Q: How does a nanobody grip a site where a greasy loop lies between acidic side chains on one flank and basic ones on the other? The target is the putative esterase SSO1253 from Sulfolobaceae.

Target sequence: MKNKNLFPMLSVSEVNELLKQEEIFNFIGIEFEKLEKGYSRLKFNFNEKLTRIGGILHGGVVFSAVDYAGSYAVRTLDKVKDGVTAELKINFLKPMKEGPFTVEPRVISEGKRLVVVDISAYDGNSNLCAKALGTWVVYRETNSETQLSS

Starting nanobody: QVQLVETGGGLVQTGGSLRLSCKASGRISDSYLMGWFRQAPGKERDFVAKILGSGGVTTYADSVKGRFTISRDNASNMVYLLMNNLKPEDTAVYYCAATDARYSLFTFDSPDAYWGQGTQVTVSS

Folding the sequences together gives this model.
Amino acid sequence: MKNKNLFPMLSVSEVNELLKQEEIFNFIGIEFEKLEKGYSRLKFNFNEKLTRIGGILHGGVVFSAVDYAGSYAVRTLDKVKDGVTAELKINFLKPMKEGPFTVEPRVISEGKRLVVVDISAYDGNSNLCAKALGTWVVYRETNSETQLSS
Amino acid sequence: QVQLVETGGGLVQTGGSLRLSCKASGRISDSYLMGWFRQAPGKERDFVAKILGSGGVTTYADSVKGRFTISRDNASNMVYLLMNNLKPEDTAVYYCAATDARYSLFTFDSPDAYWGQGTQVTVSS
Repeated sequence: MKNKNLFPMLSVSEVNELLKQEEIFNFIGIEFEKLEKGYSRLKFNFNEKLTRIGGILHGGVVFSAVDYAGSYAVRTLDKVKDGVTAELKINFLKPMKEGPFTVEPRVISEGKRLVVVDISAYDGNSNLCAKALGTWVVYRETNSETQLSS
Repeated sequence: QVQLVETGGGLVQTGGSLRLSCKASGRISDSYLMGWFRQAPGKERDFVAKILGSGGVTTYADSVKGRFTISRDNASNMVYLLMNNLKPEDTAVYYCAATDARYSLFTFDSPDAYWGQGTQVTVSS
């Protein structure tokens, strides 16, 4: 019988606090707003330091936010210990000039090792500005999990 | 490797107070989630409280909210549980637990979590 701890996964507040240890998270100014099974939502604000020449968000910044959002949607799945991005394709649909920006992934296929995630990014006017599809390789807890009962 | 040793358990009357201490061997980084669990005879282990080193974010079980306070002193590698207004229902073995929260959202459910040996708290009527 597995240990039936009532400890849920980390809260949004805990995840945001832990991720402050990562310089790129802080530099972009990412804040997660929601974490649910197979879903996440994050936001970040416009900042001139995040722009390319021409005054719109750098594509690499958008890509980084999309990767963060997808990774944490995957981490909400049952017994996922860790996950790494295997493939992430992004289409940039509209320039991102006005924040706050929102990124929303949803898991659309969940296998033992491979998880496919559909990801949308929006500007402050709710325009769909980027669309991504990615695959994560996941590592799950084994069947022996937490061994607290004897 | 983290080893945890709980102290401060004992016998106390209903309405009384007690402070549990958990000494961690090695340095507990800000990425560690520390918590207290309890197990009454014949029952499953229940969550009591947790604290994240970074930012001091705390969470409590509903049954102890407003009565118990978790705190952490990183300089001394100590985690505390101050228990006020104790009730007979709080009688249990109390366990300190620790897990590295950087990579897994499913913290104390992980086999990588560290657990202390427990300390008995008995609340008499």

A: It has to cover the hydrophobic residues while finding polar partners for the charges. Every structure and binding verdict here comes from computation, not measurement. Numbering runs sequentially along each chain, without an antibody scheme.

Q: The binder's P111, in CDR3, rests against target E141. Does P111D make a better or a worse binder?

A: Neither; predicted binding stays comparable. The pose shifts and the aspartate pairs with target K2, but binder L105 loses some packing, so gains may cancel losses. The start remains the incumbent, the design to beat.

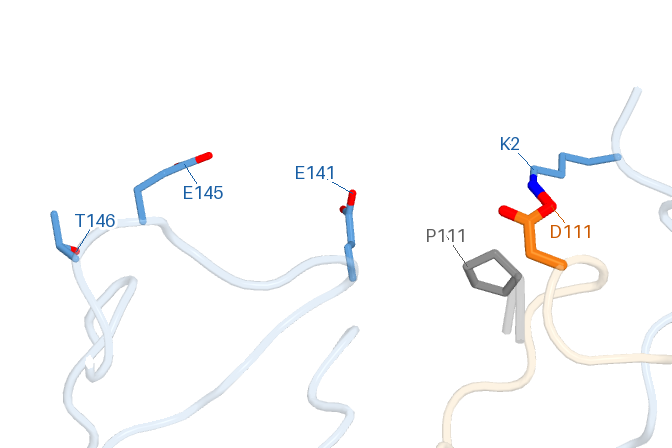
P111D with target K2 and E141, the old side chain gray, the new one orange and target residues blue. Only one of the repeated predictions is pictured each time, with dashes for its possible hydrogen bonds; the text follows the consensus of the predictions, so the two can differ.

Q: In CDR1, L33 only grazes target L10 and E14. What is the impact of L33Y?

A: Negative, by prediction. No reliable pose emerges, so contacts cannot explain it, though the ring may be too bulky here.

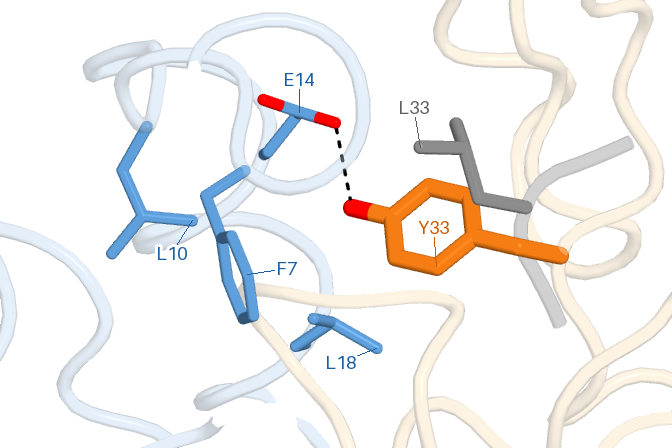
L33Y with target F7, L10, E14 and L18.

Q: V57, in CDR2, lies against target E14. Does V57I impair binding?

A: No, it improves predicted binding, and this design becomes the incumbent. Isoleucine reaches target S13 and E17 as well as E14, its extra carbon probably filling space along the helix.

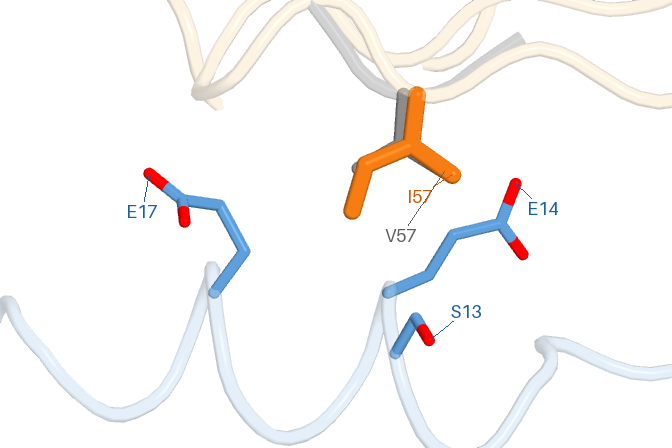
V57I with target S13, E14 and E17.

Q: CDR3's F106 covers target M9 and T76. Is the binder better or worse with F106N?

A: Neither, as modelled, so the incumbent stays. Asparagine hydrogen-bonds to the backbone of target V80, which may repay the lost hydrophobic contact.

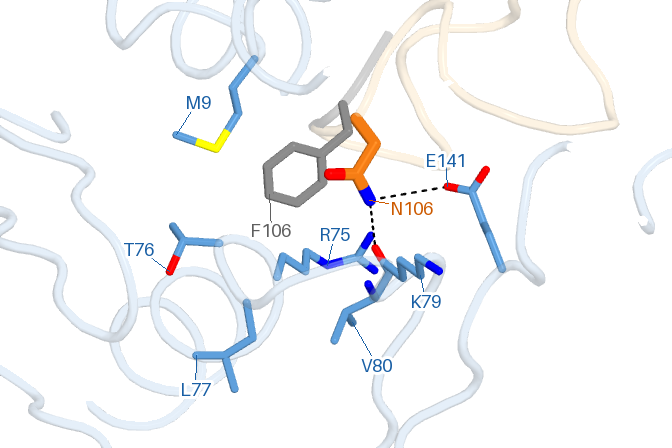
F106N with target M9, T76 and V80.

Q: F108 and D109, in the same loop, both touch target F7. How does F108L/D109I affect binding?

A: Negligibly, the prediction says, and the pair is dropped. In a shifted pose, the leucine has no stable partner and the isoleucine meets target L6. New framework packing may offset contacts lost by binder T107.

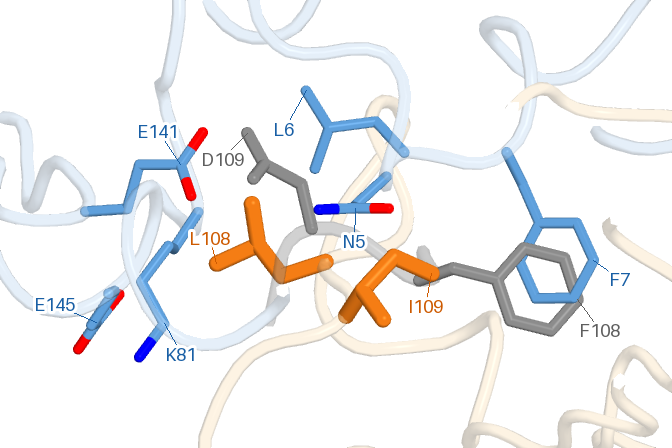
F108L/D109I with target L6 and F7, the old binder superimposed on the new pose.

Q: CDR2's L52 sits on target E14, E17 and L18, and binder F106 on target M9 and T76. Does L52A/F106L impair binding?

A: Yes, predicted binding is far weaker. The pose moves, alanine no longer reaches target E17, and the new leucine lies against target R75. Thinner cover of the helix is a plausible cause, but either change could contribute.

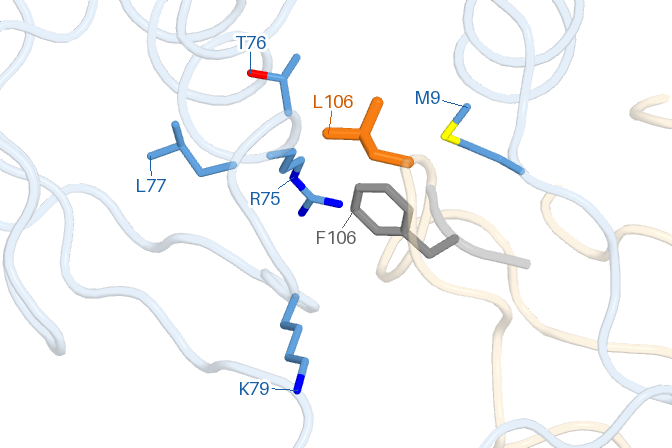
F106L with target M9, R75 and T76.

Q: L52K/Y103W replaces that same helix-covering leucine, plus a CDR3 tyrosine that brushes target R75 and K81. Better or worse?

A: Far worse in the prediction, with no dependable pose. A charge may be unwelcome beside target L18, although the tryptophan cannot be cleared of blame.

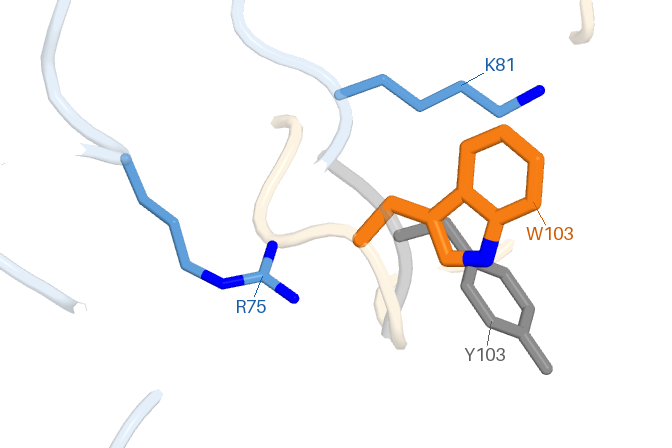
Y103W with target R75 and K81, the variant superimposed on the earlier design's pose.

Q: Binder I57 spans target S13, E14 and E17. How would you describe the effect of I57Y?

A: The computed effect is negative. Tyrosine hydrogen-bonds to target E17 but leaves E14, and binder S54 loses its own bond to E17. A compact branched side chain seems to fit better.

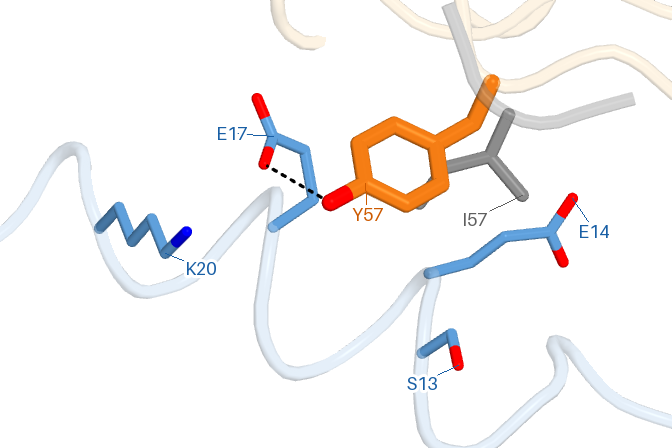
I57Y with target S13, E14 and E17.

Q: Binder Y103 makes only glancing contact with target R75 and K81. Does Y103F impair binding?

A: No, modelled binding is intact, and the incumbent stands. Phenylalanine is just as loosely engaged, suggesting that the hydroxyl contributes little.

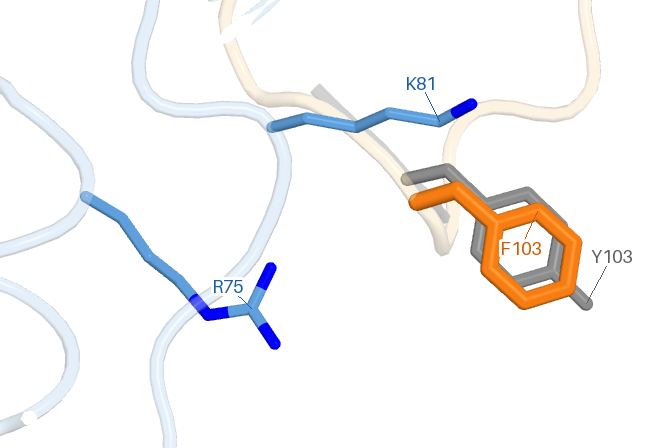
Y103F with target R75 and K81.

Q: In CDR2, the backbone of G55 hydrogen-bonds to target E17. Is G55V/Y103E, which also replaces that peripheral tyrosine, better or worse?

A: Worse, as predicted. Valine touches target E17 without the backbone bond, and binder S54 loses its bond too. The glutamate hardly engages target R75 or K81 despite their opposite charge. A disturbed CDR2 turn may be responsible, but neither change is isolated.

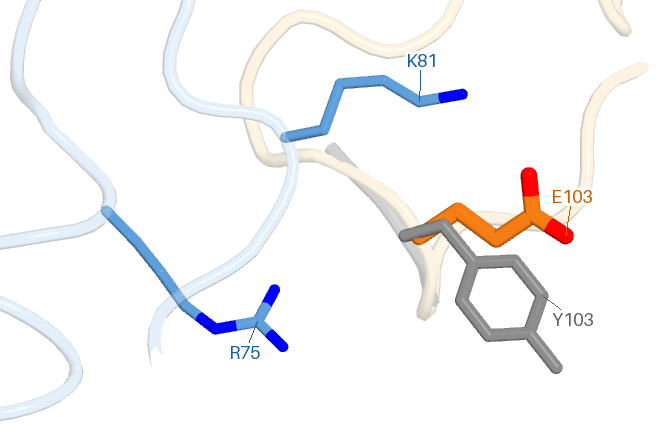
Y103E with target R75 and K81.

Q: CDR3's S104 skims target L10, V80, K81 and E141. Its neighbor L105 nestles among target M9, L10, R75 and T76, bonding backbone to backbone with L10. What does S104G/L105I do?

A: Little to predicted binding, so it is not kept. Glycine gains a backbone bond with target K81, while isoleucine keeps the L10 bond but loses T76. These effects may balance.

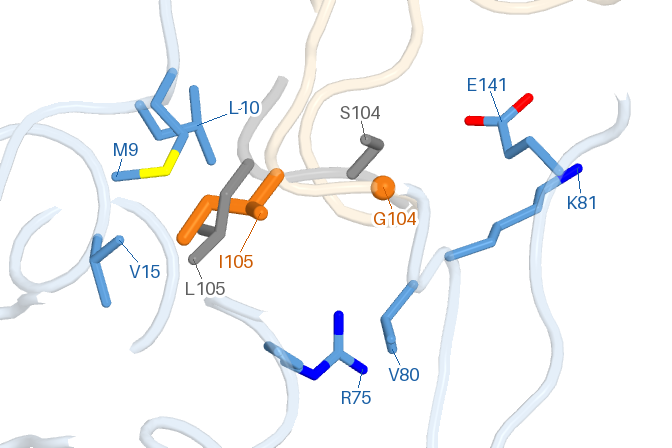
S104G/L105I with target M9, L10, R75 and K81.

Q: Binder G55 bonds to target E17, and binder F106 covers target M9 and T76. Does G55R/F106G impair binding?

A: Yes, binding is expected to weaken. Arginine forms a salt bridge with target E17 but approaches the like-charged K20, and glycine scarcely reaches target L10. Binder L52 and S54 also lose helix contacts, which may outweigh the new bridge.

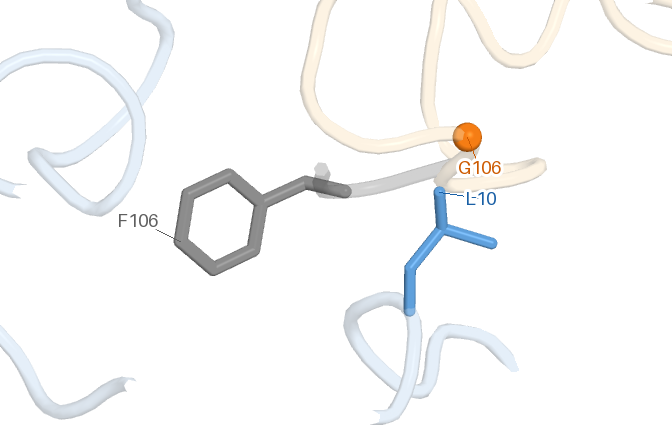
F106G with target L10, the old binder superimposed on the new pose.

Q: CDR3's T99 has no consistent target contact, and its S104 only skims target K81 and nearby residues. Is T99V/S104G better or worse?

A: Better, by prediction, and it becomes the incumbent, retaining V57I. Glycine bonds backbone to backbone with target K81, and binder K50 gains a bond to target M9's backbone. Valine still lacks a steady partner. Since S104G brings no net gain alongside L105I, the credit belongs to the pair, perhaps through loop shape.

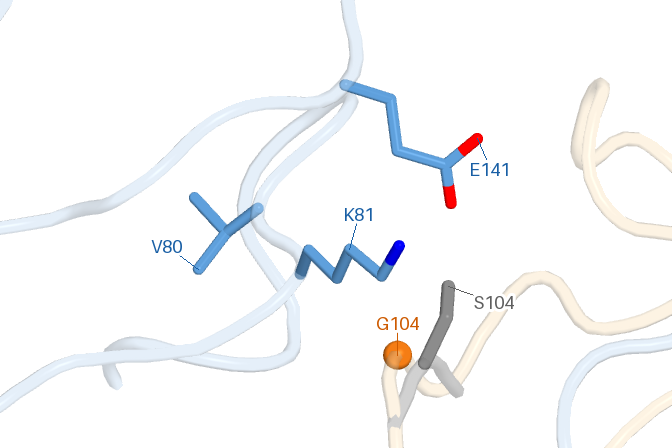
S104G with target V80, K81 and E141.

Q: K50, in CDR2, also touches target P8 and forms a salt bridge with E14, while binder L33 grazes target L10 and E14. What is the impact of L33R/K50R?

A: Strongly negative in the prediction, with no trustworthy pose. Two bulky cations close together might crowd and repel each other, but there are no contacts to confirm it.

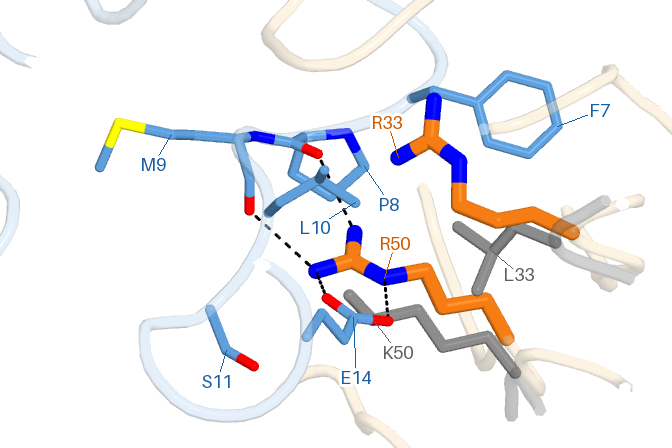
L33R/K50R with target P8, M9, L10 and E14.

Q: Binder G104 now has that backbone bond with target K81. Does G104N impair binding?

A: Yes, computed binding suffers. Asparagine loses the bond and only brushes target R75, V80 and K81, while binder R102 loses its bond to R75. Serine also lacks the K81 bond, so glycine's flexibility may be what permits it.

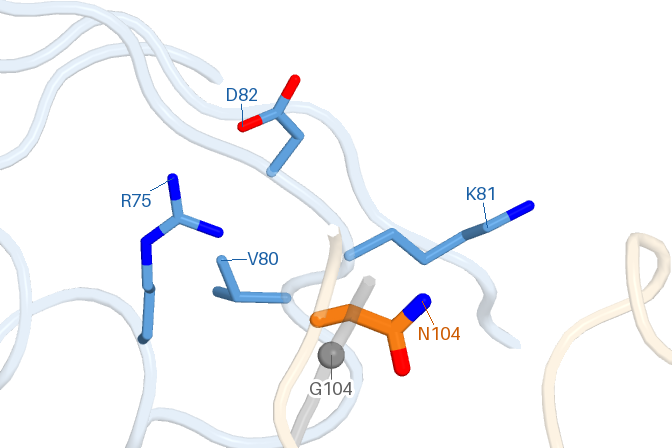
G104N with target R75, V80 and K81.

Q: Binder F108 leans on target F7. Does F108G give a better or a worse binder?

A: A better one, as modelled, and the new incumbent. The pose shifts, leaving glycine in faint contact with target D78 and K79. Binder L33 and K50 now meet target F7, and binder F37 meets target L6, though several contacts with M9 go. Removing the side chain may let the target's loop settle against the nanobody's body.

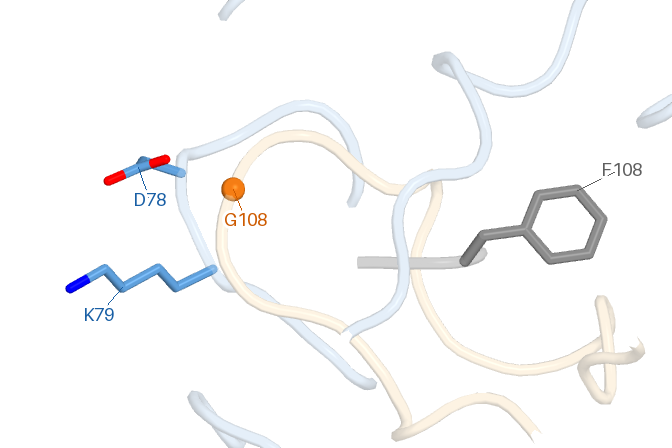
F108G with target D78 and K79, the old binder superimposed on the new pose.

Q: In this pose, CDR3's F106 covers target F7, P8 and L10, and its S110 just reaches target N5. How does F106A/S110D affect binding?

A: Negatively, according to the prediction. Alanine makes no lasting contact, while the new aspartate and binder D112 both pair with target K81. Those salt bridges may not repay the missing ring, though the two changes cannot be separated.

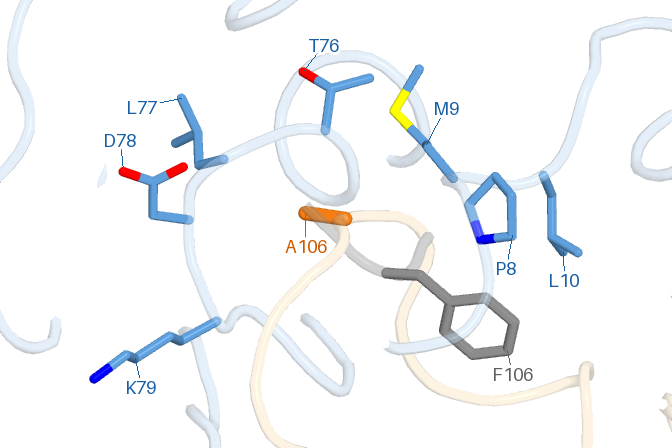
F106A with target P8, M9 and L10.

Q: Which design is best overall?

A: The one carrying V57I/T99V/S104G/F108G. It is predicted to bind far better than the start, with moderate confidence in its interface.

Final sequence: QVQLVETGGGLVQTGGSLRLSCKASGRISDSYLMGWFRQAPGKERDFVAKILGSGGITTYADSVKGRFTISRDNASNMVYLLMNNLKPEDTAVYYCAAVDARYGLFTGDSPDAYWGQGTQVTVSS

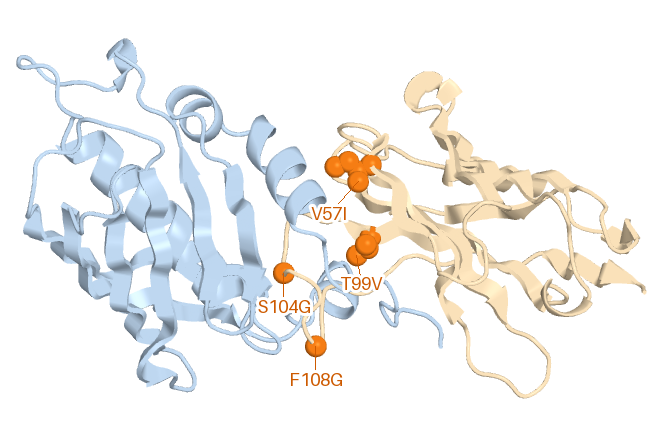
The final complex, with the target pale blue, the binder pale orange and side chains that differ from the start as orange spheres.

Q: What does this target want from a binder?

A: Along the target's acidic helix, the predictions favor aliphatic side chains at binder L52 and I57, surrounded by polar partners: binder K50 for target E14, and binder S54 and the G55 backbone for target E17.

Over the target's greasy loop, L6 to L10, they favor hydrophobic cover from binder L33, V99, L105 and F106, helped by framework F37, F47 and W115. In CDR3 they favor glycine at 104 and 108, with backbone bonds from binder G104 to target K81 and from binder L105 to target L10.

They disfavor tyrosine at binder positions 33 and 57, and asparagine at 104. Less certainly, because the evidence comes from paired changes, they disfavor arginines at 33 and 50, replacing L52 or G55, and cutting F106 to alanine or glycine, although asparagine is tolerated there in the earlier pose. No design that adds a salt bridge improves predicted binding, so the predictions favor close fit and backbone pairing over extra charge.